Scientist: The target is 1-acyl-sn-glycerol-3-phosphate acyltransferase from Verrucomicrobiota: MRPWYAVARALVKVVLRLCFRLQGEGNERVPGGGLLLVSNHASYLDPLAVGSVVPREIYYLARRSLFRGPMAGLLTSVNTIPTAREHPEPAALRKILGLLTEGHGVLIFPEGTRSADGKLQSAEPGAGFLAAQAQVPILPVRVFGSFEALSRSSRFPRLAPIRVAVGSPYQPRPMRDGETKKEYYRSLAEEMMRRIGELR

The starting nanobody, numbered sequentially along its chain, is: QLQLQESGPGLVKPSETLSLTCTVSGGSVNTPLIYDGWIRQPPGKGLEWIGHILDNVIGTYEPSLENRVTISVDTSKNQFSLKLSSVTAADTAVYYCARFDILTDSYHRGQGTLVTVSS

This is the structural model for those sequences.
């Protein structure tokens, strides 16, 4: 873990523990090597909460529009990759796949956007595409309380408890005979959300 | 050598559906890690992105066109196509099919075909 990443992670962890009583469970189950971390998404706080609990360096995705001025340097320094609003551009997608094959962890949110009501949503097939192409372990993660703390519609954070539950890593299943790519990617993405939903 | 060729009617009546096909030669629509898609250039304007499909599965479209546009793939004919519904004169443009290959970082575009929306 790079020293600056470790410092930034420690500072974020302290803030989240003091302000949101951050708790993490199951972080001992986080493997090394190429890893696709998949989490529900209800708040801007979710990447910070997951990154603080996960005991390894991971990569994040953020909207390209956030990479302006000094913020661009800061986000890049903590492993944040700029992406288009809805789907990664070709260059960003190649970087994500390269990071996974080079033995790095990448955090994605299969729902594609933050939940408007705090409930789990249907997965986007793009998450399944990444799993199918990368063929690395998938680690389900569930964040509780972050919607109440800072929803997409809120201007200011609220002091609400946040908990991060880390599940067990699993391998994406192979494509079945006669299955279309569309069915396969959707099925992989649905499995991600099922496993996220099972975490308590 | 990869080549993309647009085909379809050059004249479409208002309120009807514009339908174009892109035939791929020297490559396959089944190639993994590709974006196949469409752009257009209205008269006197710059290029406008319409949409693309990633790996024949994941379609992304220009938000202002999203409700009217569909991109689909026919693997048996090695083609992908554009359908743009409820056209108006504002949809008159030169339409290009295009491919971006993620793995090779390469971009290919057809020669373009003029589609005029007129009574």
């Amino acid at each position: 873990m790079r020293p600056w990443y470790a410092v930034a992670r420690a500072l974020v962890k302290v803030v989240l523990r003091l302000c949101f009583r951050l708790q993490g469970e199951g972080n001992e189950r986080v493997p090394g090597g190429g890893l696709l971390l998949v989490s529900n998404h209800a708040s801007y706080l979710d990447p910070l909460a997951v990154g603080s609990v996960v005991p390894r360096e991971i990569y994040y995705l953020a909207r390209r529009s956030l990479f302006r001025g000094p913020m661009a340097g800061l986000l890049t320094s903590v492993n944040t990759i700029p992406t288009a609003r809805e789907h990664p551009e070709p260059a960003a997608l190649r970087k994500i796949l390269g990071l996974l094959t080079e033995g790095h962890g990448v955090l994605i949110f299969p729902e594609g956007t933050r939940s408007a009501d705090g409930k789990l949503q249907s997965a986007e097939p793009g998450a399944g595409f990444l799993a199918a192409q990368a063929q690395v372990p998938i680690l389900p993660v569930r964040v509780f309380g972050s919607f109440e703390a800072l929803s997409r519609s809120s201007r200011f954070p609220r002091l609400a408890p946040i908990r991060v539950a880390v599940g067990s890593p699993y391998q994406p299943r192979p494509m079945r005979d006669g299955e279309t790519k569309k069915e396969y990617y959707r099925s992989l993405a649905e499995e991600m959300m099922r496993r996220i939903g099972e975490l308590r | 050598q990869l080549q993309l060729q647009e085909s379809g009617p050059g004249l479409v009546k208002p309120s009807e559906t514009l339908s174009l096909t892109c035939t791929v030669s020297g490559g396959s629509v089944n190639t993994p890690l590709i974006y196949d898609g469409w752009i257009r250039q209205p008269p006197g304007k710059g290029l406008e992105w319409i949409g693309h499909i990633l790996d024949n599965v994941i379609g992304t479209y220009e938000p202002s066109l999203e409700n009217r546009v569909t991109i689909s793939v026919d693997t048996s004919k090695n083609q992908f196509s554009l359908k743009l519904s409820s056209v108006t004169a504002a949809d008159t443009a030169v339409y290009y099919c295009a491919r971006f290959d993620i793995l090779t970082d390469s971009y290919h575009r057809g020669q373009g075909t003029l589609v005029t929306v007129s009574s």

Colleague: Every structure and binding outcome here comes from prediction, and none from measurement.

Scientist: In the binder, do phenylalanine in place of Leu33 and lysine in place of Asp55 strengthen or weaken the complex?

Colleague: They weaken it greatly in the prediction, so the starting design remains our template for comparison. Leu33 rests against target Phe129 and Gln133, while Asp55 forms a salt bridge with target Lys181 and a hydrogen bond with Tyr185. The variant has no reliable placement. Charge repulsion is plausible, but either substitution could be responsible.

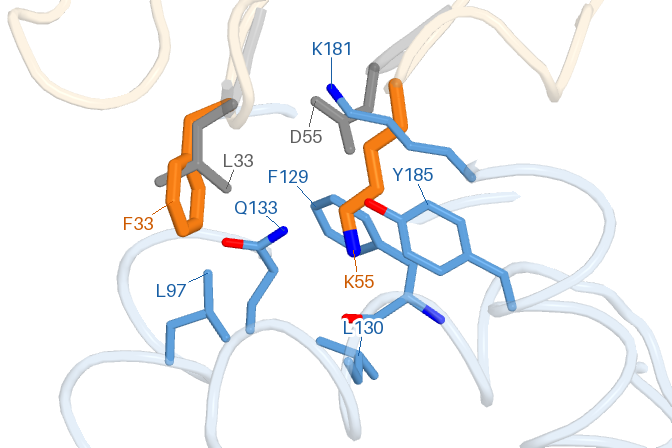
Phenylalanine for Leu33 and lysine for Asp55 are overlaid on the template's pose, with old side chains gray, new ones orange and target residues, including Phe129 and Lys181, blue. Only one of the repeated predictions is pictured each time, with dashes for its possible hydrogen bonds; the text follows the consensus of the predictions, so the two can differ.

Scientist: Good or bad for binding: phenylalanine in place of Leu54?

Colleague: Bad, by prediction. Leu54, in CDR2, fits against target Leu93 and Phe129. With phenylalanine the docking becomes uncertain, perhaps because the rigid ring is too bulky.

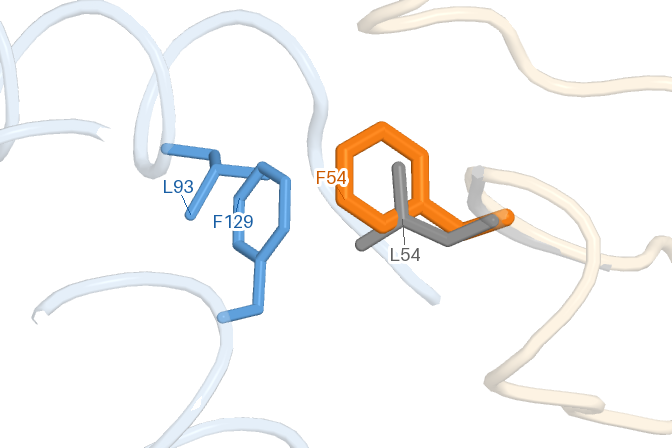
Phenylalanine replaces Leu54 beside target Leu93 and Phe129.

Scientist: Would I regret ordering threonine in place of Ile58?

Colleague: Probably; predicted binding gets much worse. Ile58, also in CDR2, lies against target Pro125 and Phe129. Threonine yields no dependable complex, and may be too small and polar for that surface.

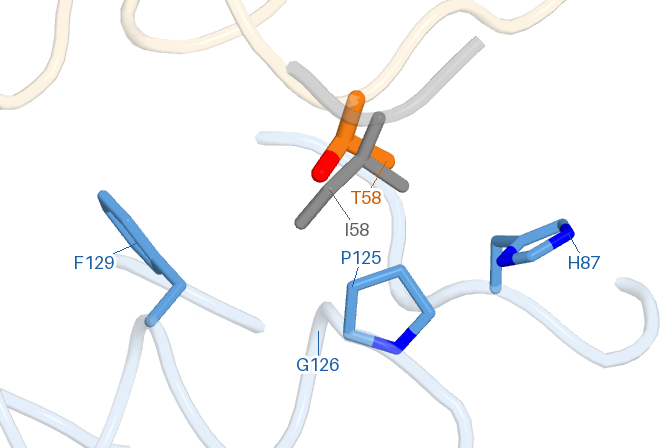
Threonine replaces Ile58 near target Pro125 and Phe129.

Scientist: How would you classify glutamine in place of Ile58?

Colleague: As affinity-reducing in the model, again without a clear binding geometry. Glutamine is longer than threonine, but its amide probably makes a poor partner for the same nonpolar patch.

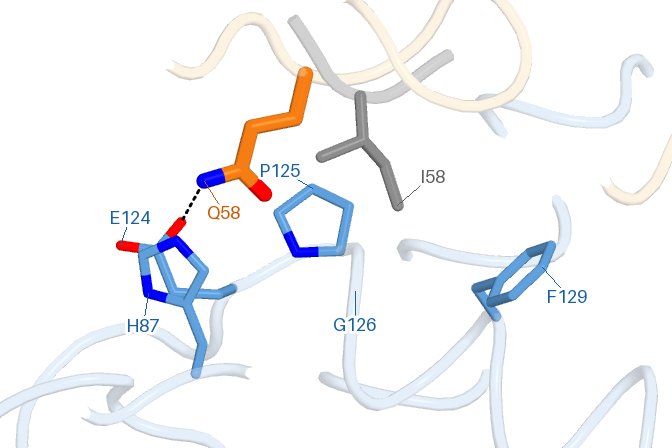
Glutamine replaces Ile58 near target Glu124, Pro125 and Phe129.

Scientist: Do glutamate in place of Val57 and tyrosine in place of Asp105 strengthen or weaken the complex?

Colleague: They are predicted to weaken it sharply. Val57 touches target Lys181, Lys182 and Tyr185, and Asp105, in CDR3, pairs with target Arg94. Glutamate might seem suited to the lysines, but the variant cannot be placed with confidence, and the two effects cannot be separated.

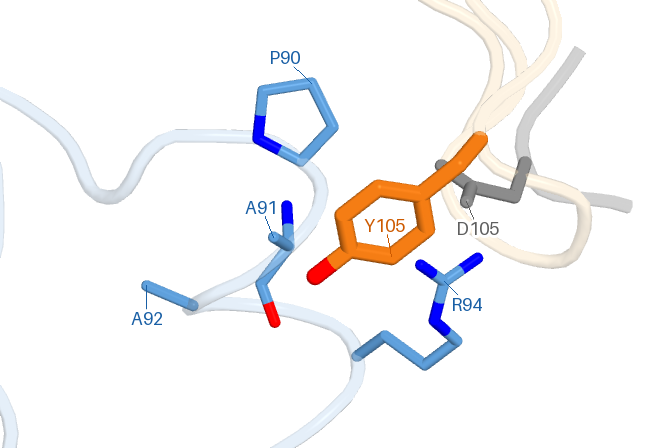
Tyrosine in place of Asp105 is overlaid on the template's pose near target Ala91 and Arg94.

Scientist: Good or bad: glutamine in place of Ile102?

Colleague: Bad for predicted binding. Ile102, in CDR3, leans on target Arg94, and glutamine leaves the arrangement unresolved. Arginine has a hydrocarbon stem, which may favor a nonpolar neighbor.

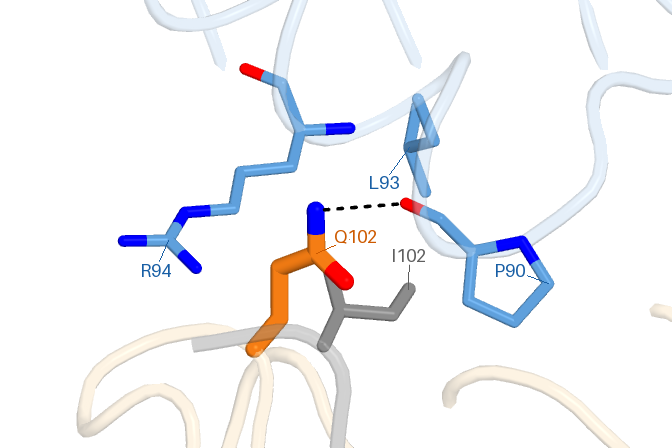
Glutamine replaces Ile102 near target Leu93 and Arg94.

Scientist: Would I regret tyrosine in place of Phe100 together with glycine in place of Asp105?

Colleague: No, predicted binding improves greatly, and this becomes the template. Tyr100 keeps the contact with target Pro90 and adds Ala91. Gly105 gives up the salt bridge and only grazes target Arg94, which gains a backbone hydrogen bond with binder Leu103. Target Phe129 now meets binder Ile102 and loses Ile58. CDR3 may be settling differently, though this variant alone credits neither substitution.

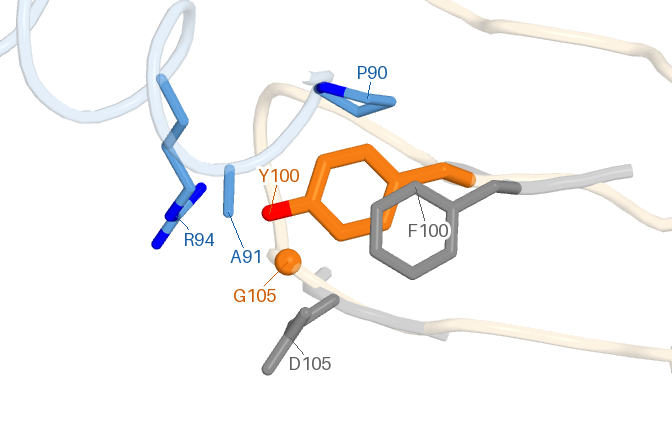
Tyrosine replaces Phe100 and glycine replaces Asp105 near target Pro90, Ala91 and Arg94.

Scientist: How does asparagine in place of Val57 classify?

Colleague: As strongly affinity-reducing, by prediction. In this template Val57 sits against target Lys182 and Tyr185. Asparagine gives no trustworthy fit, suggesting that nonpolar packing matters here.

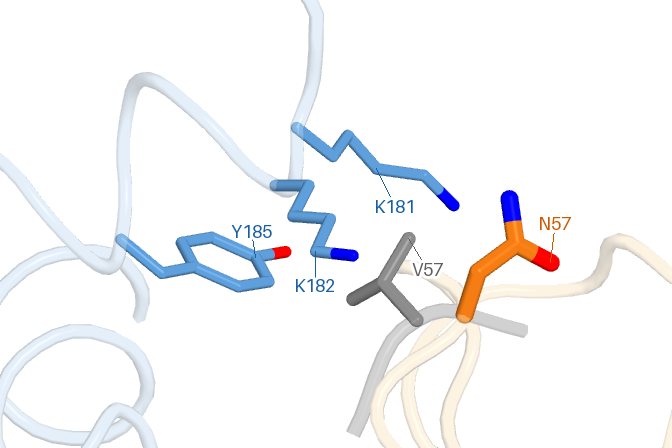
Asparagine in place of Val57 is overlaid on the template's pose near target Lys181, Lys182 and Tyr185.

Scientist: Do leucine in place of Asp55 and histidine in place of Thr60 strengthen or weaken the complex?

Colleague: They weaken the modelled complex severely, leaving its geometry uncertain. Leucine cannot reproduce aspartate's side-chain bonds to target Lys181 and Tyr185, and histidine adds bulk where Thr60 meets target His87. Either could hurt.

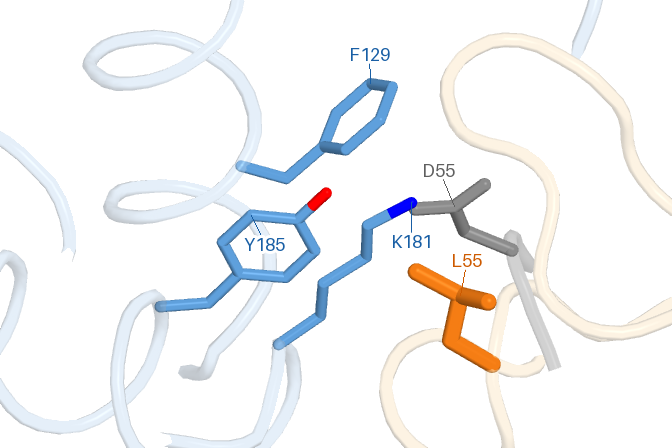
Leucine replaces Asp55 near target Phe129, Lys181 and Tyr185.

Scientist: Good or bad: valine in place of Ile102?

Colleague: Neither; predicted binding is about the same, so the template stays. Valine keeps the packing and backbone hydrogen bond with target Arg94 and trades target Phe129 for Leu93. Binder Ile58 regains that phenylalanine, so the changes may balance.

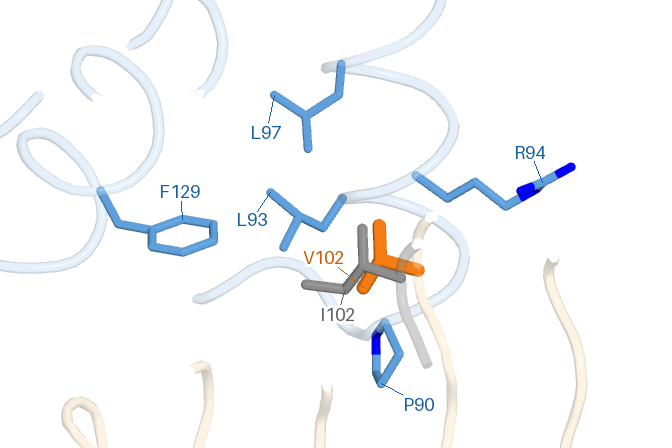
Valine replaces Ile102 near target Leu93, Arg94 and Phe129.

Scientist: Is aspartate in place of Leu33 something I'd regret?

Colleague: Probably; expected binding is far worse. Leucine's CDR1 contacts with target Phe129 and Gln133 give way to an uncertain interface. Burying a charge against an aromatic ring is likely costly.

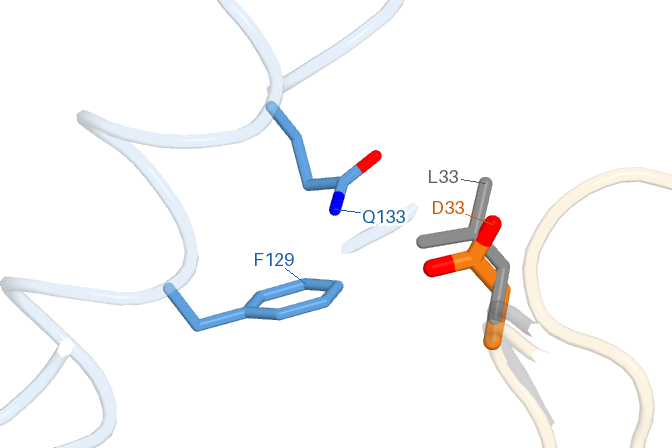
Aspartate replaces Leu33 beside target Phe129 and Gln133.

Scientist: Classify serine in place of Asn56.

Colleague: Neutral in the prediction, and not carried forward. Asn56 has no steady target contact and serine merely brushes target Lys181, so this position seems to contribute little.

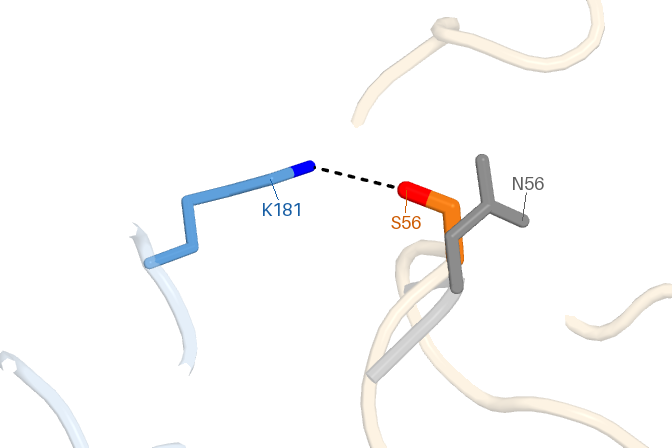
Serine replaces Asn56 near target Lys181.

Scientist: Do tyrosine in place of Ile102 and glutamate in place of Leu103 strengthen or weaken the complex?

Colleague: They weaken it greatly, as computed. Both template residues make backbone hydrogen bonds with target Arg94, and Ile102 also touches target Phe129. No convincing arrangement emerges for the variant. Tyrosine might crowd the site, or glutamate might disturb the loop.

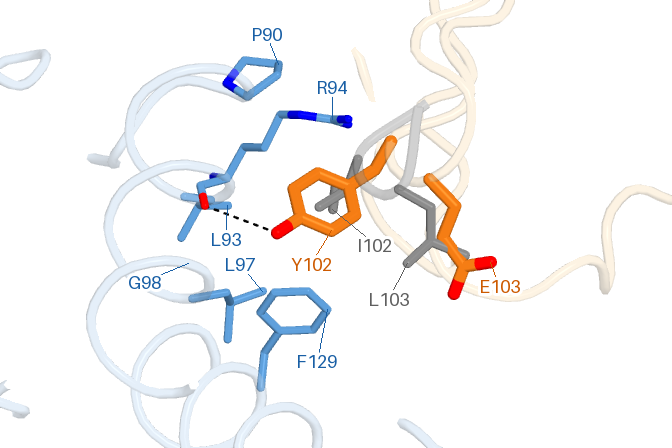
Tyrosine replaces Ile102 and glutamate replaces Leu103 near target Arg94, Leu97 and Phe129.

Scientist: Good or bad: serine in place of Asp55?

Colleague: Very bad for predicted binding. Asp55 packs against target Phe129 and bonds to Lys181 and Tyr185, whereas serine leaves no reliable placement. This substitution isolates the position, and suggests that polarity is insufficient without aspartate's charge and reach.

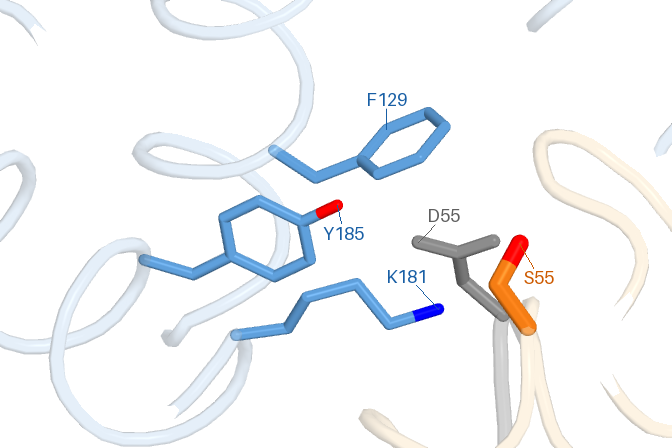
Serine in place of Asp55 is overlaid on the template's pose near target Phe129, Lys181 and Tyr185.

Scientist: Would I regret ordering leucine in place of Ile102?

Colleague: No, it improves predicted binding and joins the template. Leucine keeps the backbone hydrogen bond and touches target Leu93, Arg94 and Phe129 together, combining the contacts of isoleucine and valine. Binder Ile58 regains target Phe129, and binder Tyr100 reaches target Arg94. Branching farther from the backbone probably suits this surface.

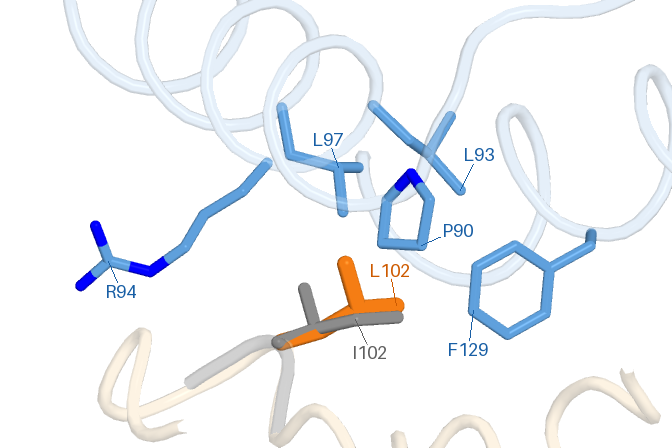
Leucine replaces Ile102 among target Leu93, Arg94 and Phe129.

Scientist: Where would you class valine in place of Ile58?

Colleague: As strongly affinity-reducing in the model. Ile58 now spans target Pro125, Phe129 and Tyr185, but valine reaches only the proline, and binder Thr60 loses target His87. Valine is also nonpolar, so size evidently matters too.

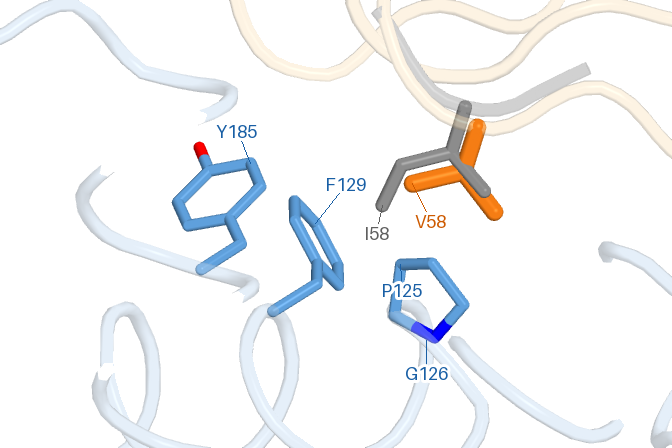
Valine replaces Ile58 near target Pro125, Phe129 and Tyr185.

Scientist: Does aspartate in place of Gly105 strengthen or weaken the complex?

Colleague: It weakens the predicted complex, so glycine stays. Aspartate lies against target Arg94 without restoring the salt bridge. Binder Tyr100 loses target Ala91 and Arg94, and binder Ile58 loses target Tyr185. Glycine therefore helps in this template, perhaps by giving CDR3 room or flexibility.

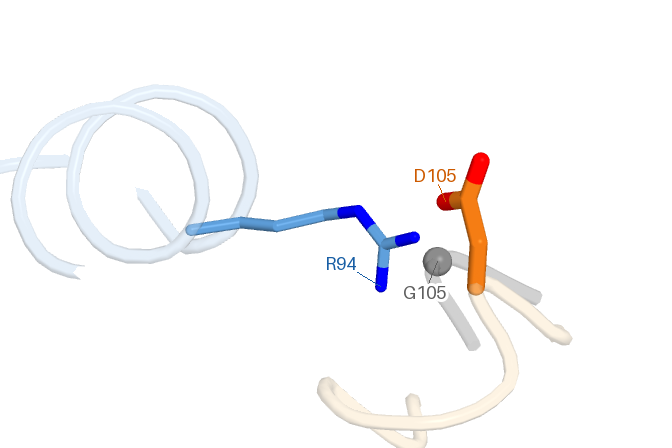
Aspartate replaces Gly105 beside target Arg94.

Scientist: Good or bad: lysine in place of Leu103?

Colleague: Good for predicted binding, and it enters the template. Both residues make the same backbone hydrogen bond with target Arg94, so the contacts do not explain the gain.

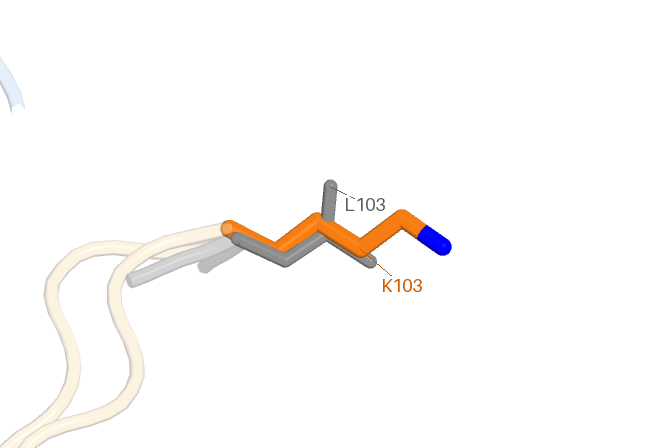
Lysine replaces Leu103, with no target residue close enough to be drawn.

Scientist: Which variant is best overall?

Colleague: The one carrying Tyr100, Leu102, Lys103 and Gly105, predicted to bind far better than the start: QLQLQESGPGLVKPSETLSLTCTVSGGSVNTPLIYDGWIRQPPGKGLEWIGHILDNVIGTYEPSLENRVTISVDTSKNQFSLKLSSVTAADTAVYYCARYDLKTGSYHRGQGTLVTVSS

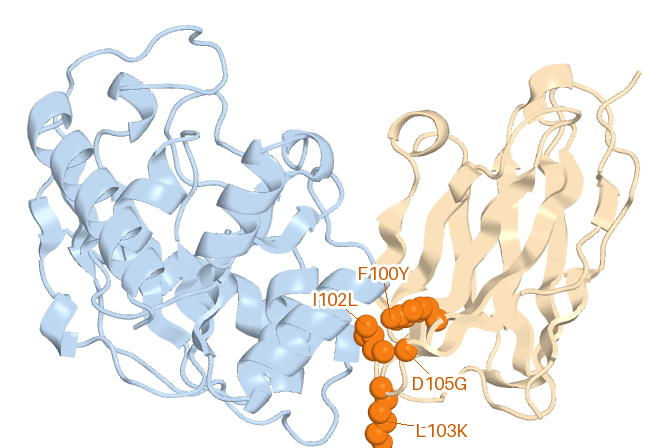
The final complex shows the target in pale blue and the binder in pale orange, with side chains that differ from the start as orange spheres.

Scientist: What does this target want from a binder?

Colleague: The predictions favor aliphatic side chains around target Phe129, supplied by binder Leu33, Leu54, Ile58 and Leu102. Shape matters: isoleucine beats valine at 58, and leucine beats isoleucine at 102. They also favor binder Asp55 for bonding to target Lys181 and Tyr185, with the binder's nonpolar Val57 alongside.

In CDR3, they favor backbone hydrogen bonds from positions 102 to 104 to target Arg94, an aromatic ring at 100 against target Pro90, lysine at 103 and glycine at 105. Tyrosine's own advantage over phenylalanine at 100 remains untested. They argue against a negative charge at binder position 33, an aromatic ring at 54, losing the carboxylate at 55, and polar side chains at 57, 58 or 102.